The target is a putative MobA-related protein from Chloracidobacterium.

Target sequence: MSVAPGRFPSAAILLAGGAARRMGGRPKLLLSIDGESLLQRAIRLARAVQAAPILVVLGGHAESYRAHLADADSGPDVQLIDNPQWAEGLGASLRCGVAALPPNRPPEATFFVLAPDQPLVSVTQLHRLQDALRDHPEATAAACDYAGTPGVPVLFRYVWRHRLLEAHGDIGARRYLQEYRHEVTTLPFPEGACDIDTDEDYAAFLRR

Starting nanobody, numbered sequentially: EVQLVESGGGLVQAGGSLRLSCVASGITLNDHIRAWYRQPPGNERDWVATIYGELTYYADSVKGRFTVSRDNAKNTLYLQMNSLEPEDTATYYCWDLANRIWGQGTLVTVSS

Computed backbone of the complex, before any changes:
């Protein structure tokens, strides 16, 4: 026996705060794949692993994303979080999401950090991150590995909350994962290197 | 054979204090995540406090009254419990996340 009780589902932070400058400032997370926006897809993935709460951190396109999600994708499990500091960069969005996490959780409780612009992330990959922390109880985070560089999606234990509340500027999860690599278990996930940042990326993805 | 052994429980009046100890053997106390949990009579085991390195975390119900600490030389985790209330009555357990082990528990009874 025995594991600490898993009374709390994983939370999920969806980083949707950027301006999408390489998309000409258009709201790239509204791009559709198979009838579903990237943002809707990210929420669906979080729901499929029973994440609660699902924290969507908004920024440069907050009004567009709110309008898009108003009916079908809103529910008591989804919270839309405005980050007034979004222009600082990814670190500010990460800090904002982490600050909105339920604060009274045991250290084995976990939260995901996801970027909706990675269209090849699947429920299977999120489960693999959960399995990795289960199989490596000495680790405090499970991250995807991109040719030796860790990155999102990541599953963090709650002890990381203290560290990530210090995030600022363009310093995202990668820098912290590298700094604390001795506590991080990684899974190869080359497909996750596919992200949609430009019209060409989107067109190339649709030709797949 | 990793073991955690709690001690220091007992009967105390409301408003009183107790210090619980958890001695680890078969492992060296270091930066592992360690926690205190408690199981009130007839209820589920609830999280109380966690220590990881220099970081400490507390459940809202005990924040400001309880302090978790460690002594690496004695391989011991402590829980200082002040301003005890009848609702703190429970069996208190030490938990080591990396090894997934519990101690045997020590009973704390707070009388009104």
């Amino acid at each position: 026996m025995s594991v600490a009780p898993g009374r709390f589902p994983s939370a999920a932070i969806l980083l949707a705060g950027g301006a999408a400058r390489r998309m000409g400032g258009r709201p790239k997370l509204l791009l559709s794949i198979d009838g579903e926006s990237l943002l809707q897809r990210a929420i669906r993935l979080a729901r499929a692993v029973q994440a609660a709460p699902i924290l969507v951190v908004l920024g440069g396109h907050a009004e567009s994303y709110r309008a898009h999600l108003a009916d079908a994708d809103s529910g008591p499990d989804v919270q839309l979080i405005d980050n007034p500091q979004w222009a600082e960069g990814l670190g500010a969005s990460l800090r904002c999401g982490v600050a909105a996490l339920p604060p009274n959780r045991p250290p084995e409780a976990t939260f995901f950090v996801l970027a909706p612009d990675q269209p090849l992330v699947s429920v299977t990959q999120l489960h693999r991150l959960q399995d990795a922390l289960r199989d490596h109880p000495e680790a405090t985070a499970a991250a995807c590995d991109y040719a030796g560089t860790p990155g999102v999606p990541v599953l963090f234990r709650y002890v990381w909350r203290h560290r990530l509340l210090e995030a600022h500027g363009d310093i995202g999860a990668r820098r912290y994962l590298q700094e604390y690599r001795h506590e991080v278990t990684t899974l190869p996930f080359p497909e996750g290197a596919c992200d949609i940042d430009t019209d060409e990326d989107y067109a190339a993805f649709l030709r797949r | 054979e990793v073991q955690l052994v709690e001690s220091g429980g007992g009967l105390v009046q409301a408003g009183g204090s107790l210090r619980l100890s958890c001695v680890a053997s078969g492992i060296t106390l270091n930066d592992h995540i360690r926690a205190w949990y408690r199981q009130p009579p007839g209820n589920e085991r609830d999280w109380v406090a966690t220590i990881y390195g220099e970081l400490t975390y507390y459940a809202d119900s005990v924040k400001g009254r309880f302090t978790v600490s460690r002594d690496n030389a004695k391989n011991t985790l402590y829980l200082q419990m002040n301003s005890l209330e009848p609702e703190d009555t429970a069996t208190y357990y030490c938990w080591d996340l990396a090894n997934r082990i519990w101690g045997q528990g020590t009973l704390v009874t707070v009388s009104s």

Every structure here, and every gain, loss or tie, is computed rather than measured.

## Round 1

Q: Is Y52→R + L97→Y predicted to make binding tighter, looser or the same?

A: Much looser. In the starting baseline, CDR2's Y52 lies against target T140 and V159 and hydrogen-bonds to E183, while CDR3's L97 touches target E108 and R157. The variant has no reliable pose to explain the drop.

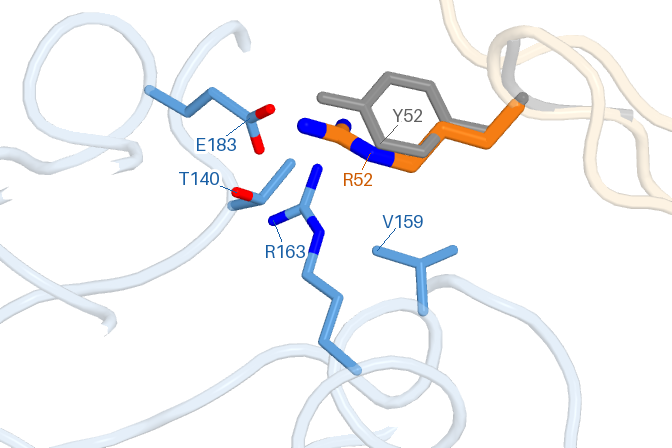
Y52→R overlaid on the earlier pose near target T140, V159, R163 and E183, with the old side chain gray, the new orange and target residues blue. Each close-up shows one of several predicted models, with close polar atoms joined by dashes; the text follows the consensus of the predictions, so the two can differ.

## Round 2

Q: Would I33→V + Y58→N give a better predicted binder?

A: No, a far worse one. CDR1's I33 rests on target V159, and CDR2's Y58 only grazes target N104. Shortening residue 33 may cost hydrophobic contact, but the pose is too uncertain to tell.

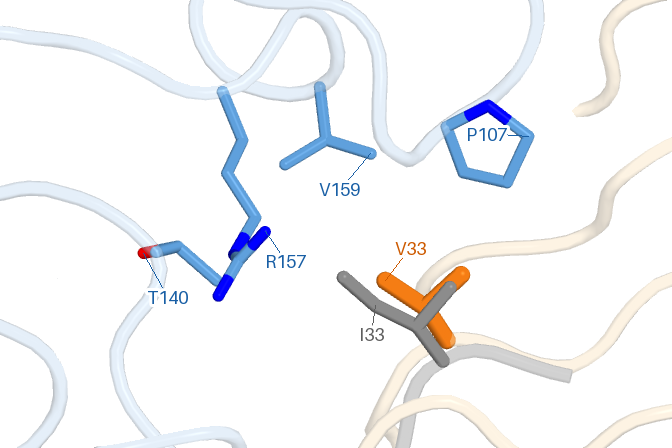
I33→V near target P107, T140, R157 and V159.

## Round 3

Q: Does A35→L + Y52→F leave modelled binding better or worse?

A: Far worse. CDR1's A35 has no steady target contact, and phenylalanine lacks the hydroxyl that Y52 offers target E183. With no dependable pose, either replacement could be responsible.

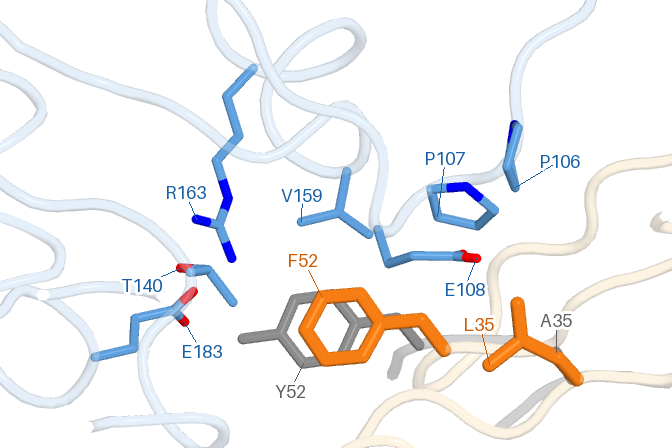
A35→L + Y52→F near target P107, E108, V159 and E183.

## Round 4

Q: Is I33→L + L97→K expected to disrupt association?

A: Yes, severely. Leucine reshapes the side chain facing target V159, and lysine brings a positive charge near both target E108 and R157. Their new contacts cannot be placed reliably.

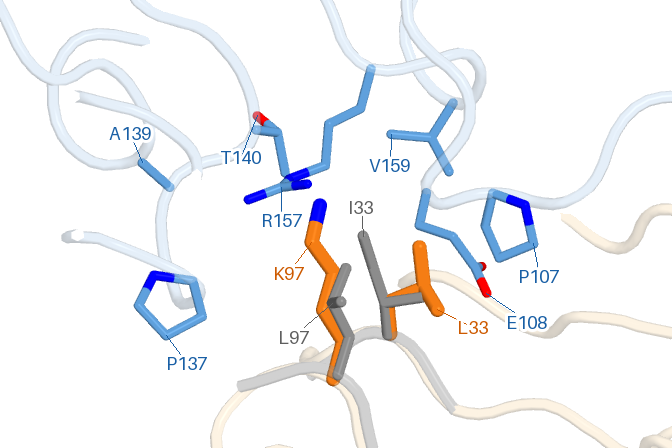
I33→L + L97→K overlaid on the earlier pose near target E108, R157 and V159.

## Round 5

Q: What is the predicted verdict on Y58→W + W95→D?

A: Much looser binding, with no trustworthy pose. CDR3's W95 covers target A4, a nonpolar contact that a small, charged aspartate probably suits poorly. The bulkier residue 58 may also contribute.

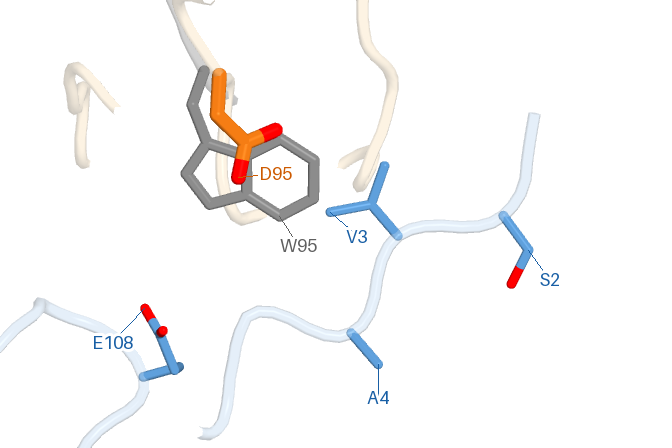
W95→D near target S2, V3, A4 and E108.

## Round 6

Q: Would ordering I33→M + A98→N be expected to yield a better binder?

A: Yes, and it becomes the baseline. Where I33 touched target V159, the longer, flexible methionine reaches P107 and E108. CDR3 residue 98 shifts from target E138 to P137. Framework W102 gains a hydrogen bond to the backbone of target V3, while binder Y52 loses its bond to E183. Methionine's reach may help, though neither replacement is tested alone.

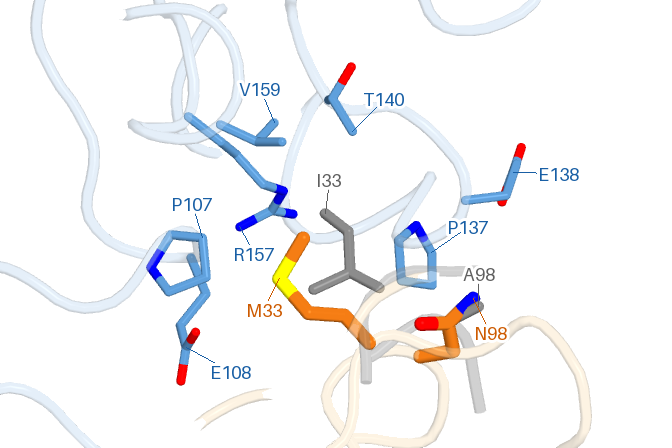
I33→M + A98→N near target P107, E108, P137, E138 and V159.

## Round 7

Q: Does Y57→F + N98→Y make predicted binding better or worse than the baseline?

A: Better, so both replacements carry forward. CDR2's Y57 now touches target P107; phenylalanine keeps that contact and adds V159. Y98 spans target P137 and E138, where asparagine met only P137. Binder Y52 regains its hydrogen bond to E183, though W102 leaves target V3. Broader ring packing plausibly contributes.

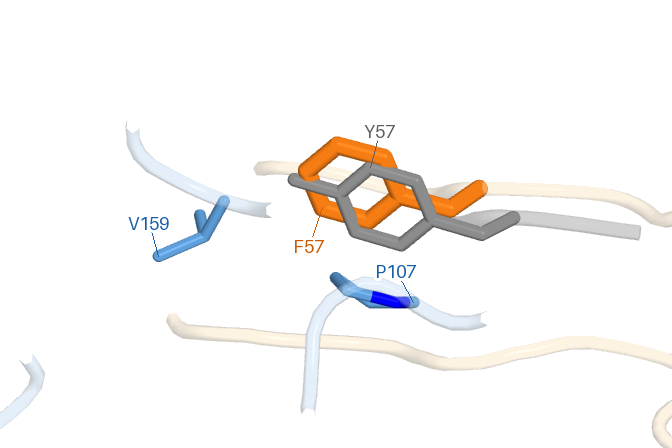
Y57→F near target P107 and V159.

## Round 8

Q: Does Y52→H + T56→L disrupt the modelled association?

A: Yes, so the baseline stands. The shorter histidine only brushes target T140, V159 and E183, and the hydrogen bond disappears. CDR2 residue 56 has no steady target contact before or after, making position 52 the likelier cause.

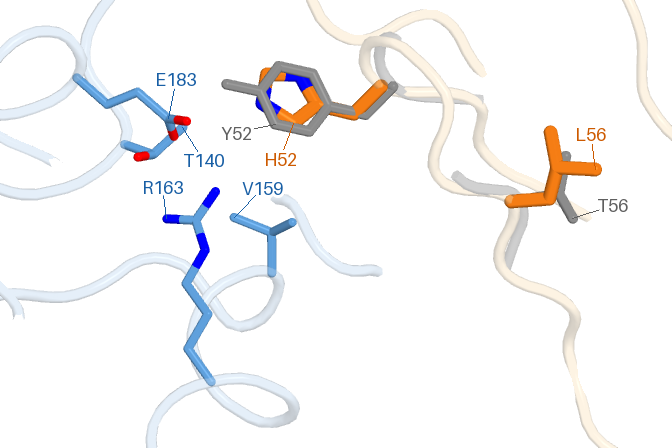
Y52→H + T56→L with target T140, V159, R163 and E183.

## Round 9

Q: Should F57→M + L97→W make predicted binding tighter, looser or the same?

A: Much looser. Methionine removes the ring lying on target P107 and V159, and tryptophan may crowd the spot where L97 meets target R157. Without a credible pose, both explanations remain guesses.

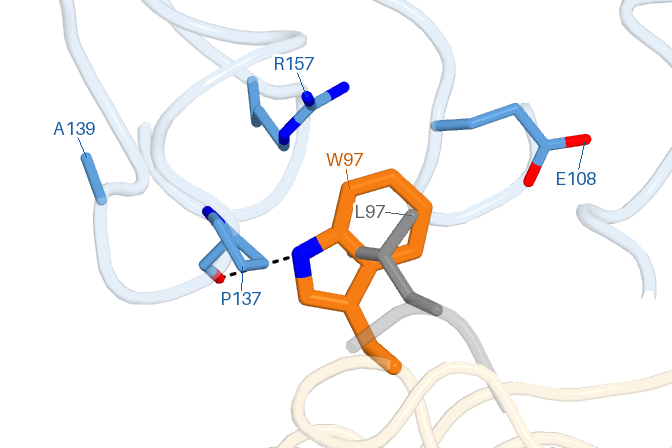
L97→W near target E108, P137, A139 and R157.

## Round 10

Q: Would L55→E + Y98→N give a better predicted binder?

A: No, a roughly equivalent one, and the baseline stays. CDR2's L55 scarcely reaches target V159, whereas glutamate hydrogen-bonds to target H162. Residue 98 keeps target P137 but drops E138, and binder T50 loses a hydrogen bond to target E108. Gains and losses may cancel.

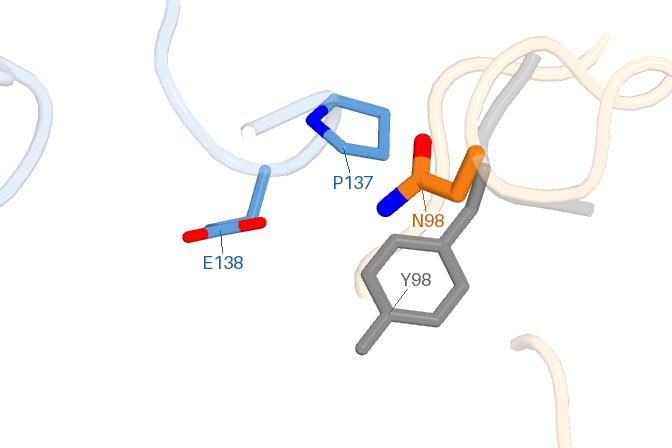
Y98→N near target P137 and E138.

## Round 11

Q: Does T50→Y + F57→P leave computed binding better or worse?

A: Far worse. CDR2 residue 50 still touches target P107 but loses its hydrogen bond to E108. Proline trades target P107 and V159 for H162 and may distort the binder's backbone. Binder M33, D60 and Y98 lose contacts with target E108, N104 and P137 respectively, and new packing elsewhere apparently cannot compensate.

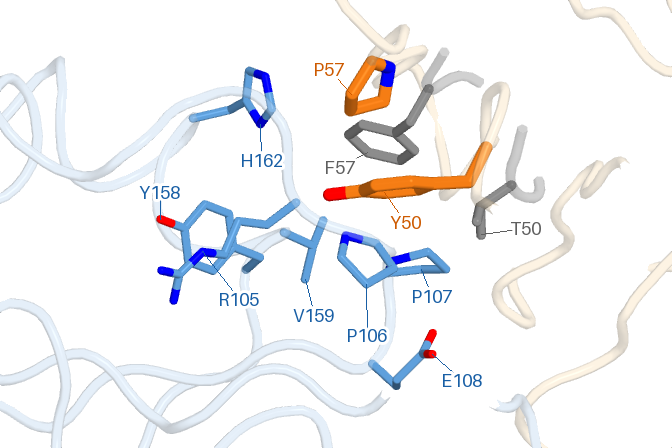
T50→Y + F57→P near target P107, E108, V159 and H162.

## Round 12

Q: Is Y52→N + Y98→F predicted to disrupt association?

A: Yes, badly. Asparagine loses target T140 and E183 and just skims V159, which binder M33 also leaves. F98 keeps target P137 but not E138. Round 10 tolerates that last loss, which points toward position 52.

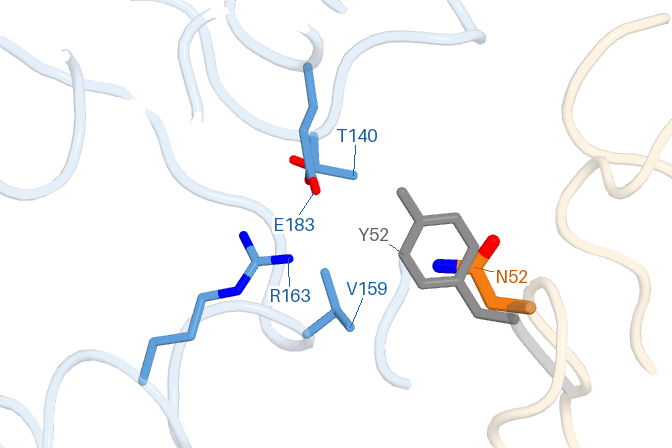
Y52→N near target T140, V159, R163 and E183.

## Round 13

Q: What verdict do the predictions give L55→F + F57→L?

A: Much looser binding. An aromatic ring appears at marginal position 55 and disappears from position 57, which faces target P107 and V159. Leucine may cover that patch less well, but no convincing pose emerges.

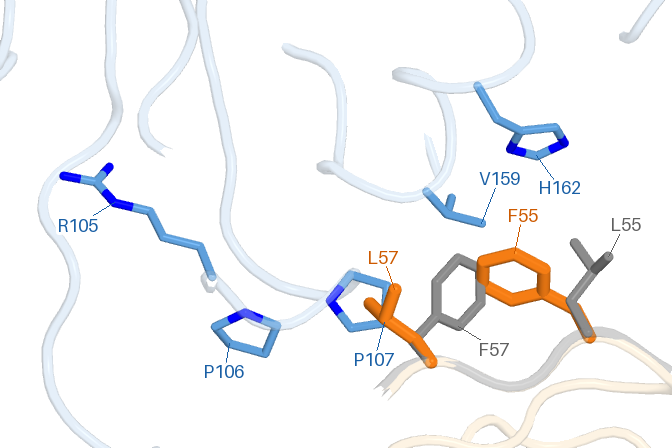
L55→F + F57→L overlaid on the earlier pose near target P107, V159 and H162.

## Round 14

Q: Would Y52→H + Y98→K be expected to improve the binder?

A: No, it is predicted to be worse. Histidine retains target T140 but loses V159 and E183. Lysine touches target P137 and, despite its opposite charge, does not pair with E138. As in round 8, histidine seems too short to replace tyrosine.

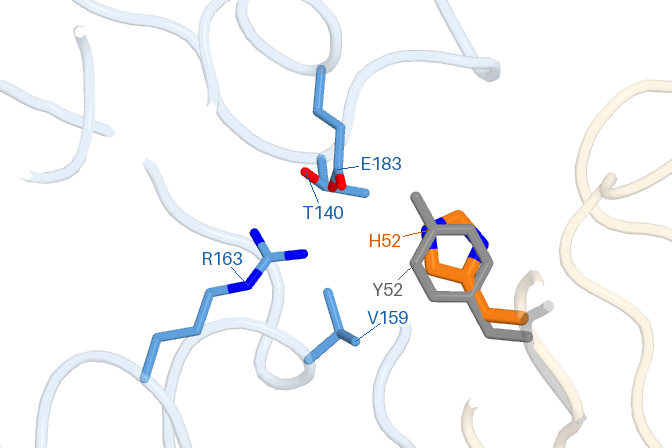
Y52→H near target T140, V159, R163 and E183.

## Round 15

Q: Does Y52→F + R100→I leave predicted binding better or worse?

A: Far worse. Phenylalanine keeps target T140 and V159 but cannot hydrogen-bond to E183. CDR3's R100 packs against target R134 and hydrogen-bonds to its backbone despite their like charges; isoleucine merely grazes target S2. Either lost bond could matter.

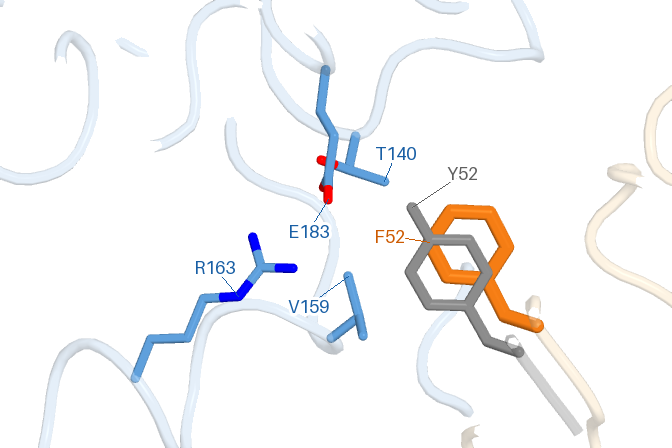
Y52→F near target T140, V159, R163 and E183.

## The design and its target

The best design comes from round 7 and differs from the start by I33→M + Y57→F + A98→Y. It is predicted to bind far better than the start, with moderate confidence in the interface.

Final sequence: EVQLVESGGGLVQAGGSLRLSCVASGITLNDHMRAWYRQPPGNERDWVATIYGELTFYADSVKGRFTVSRDNAKNTLYLQMNSLEPEDTATYYCWDLYNRIWGQGTLVTVSS

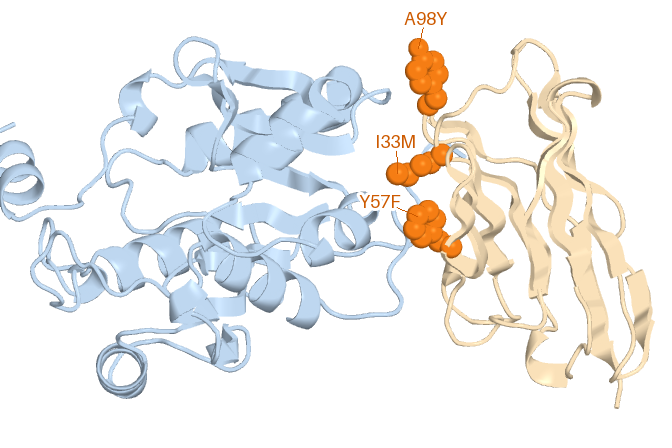
The final complex, with the target pale blue, the binder pale orange and the changed side chains as orange spheres.

The predictions favor nonpolar packing around target P107 and V159, supplied by a flexible methionine at binder position 33 and phenylalanine at 57. They favor tyrosine at 52, whose ring covers target T140 and V159 while its hydroxyl reaches E183. Binder Y37 and T50 hydrogen-bond to target E108, and L97 meets R157.

Around this center, binder W47 lies along target R105 to P107, W95 and W102 cover the target's N-terminus, and D60 and R100 hydrogen-bond to target N104 and R134 respectively. Positions 55 and 98 look more tolerant, with 98 touching target P137.

Since replacements always come in pairs, individual blame is uncertain. Still, the predictions argue against replacing Y52, removing the ring at 57, swapping L97 for a bulky or charged residue, or giving up T50, W95 or R100.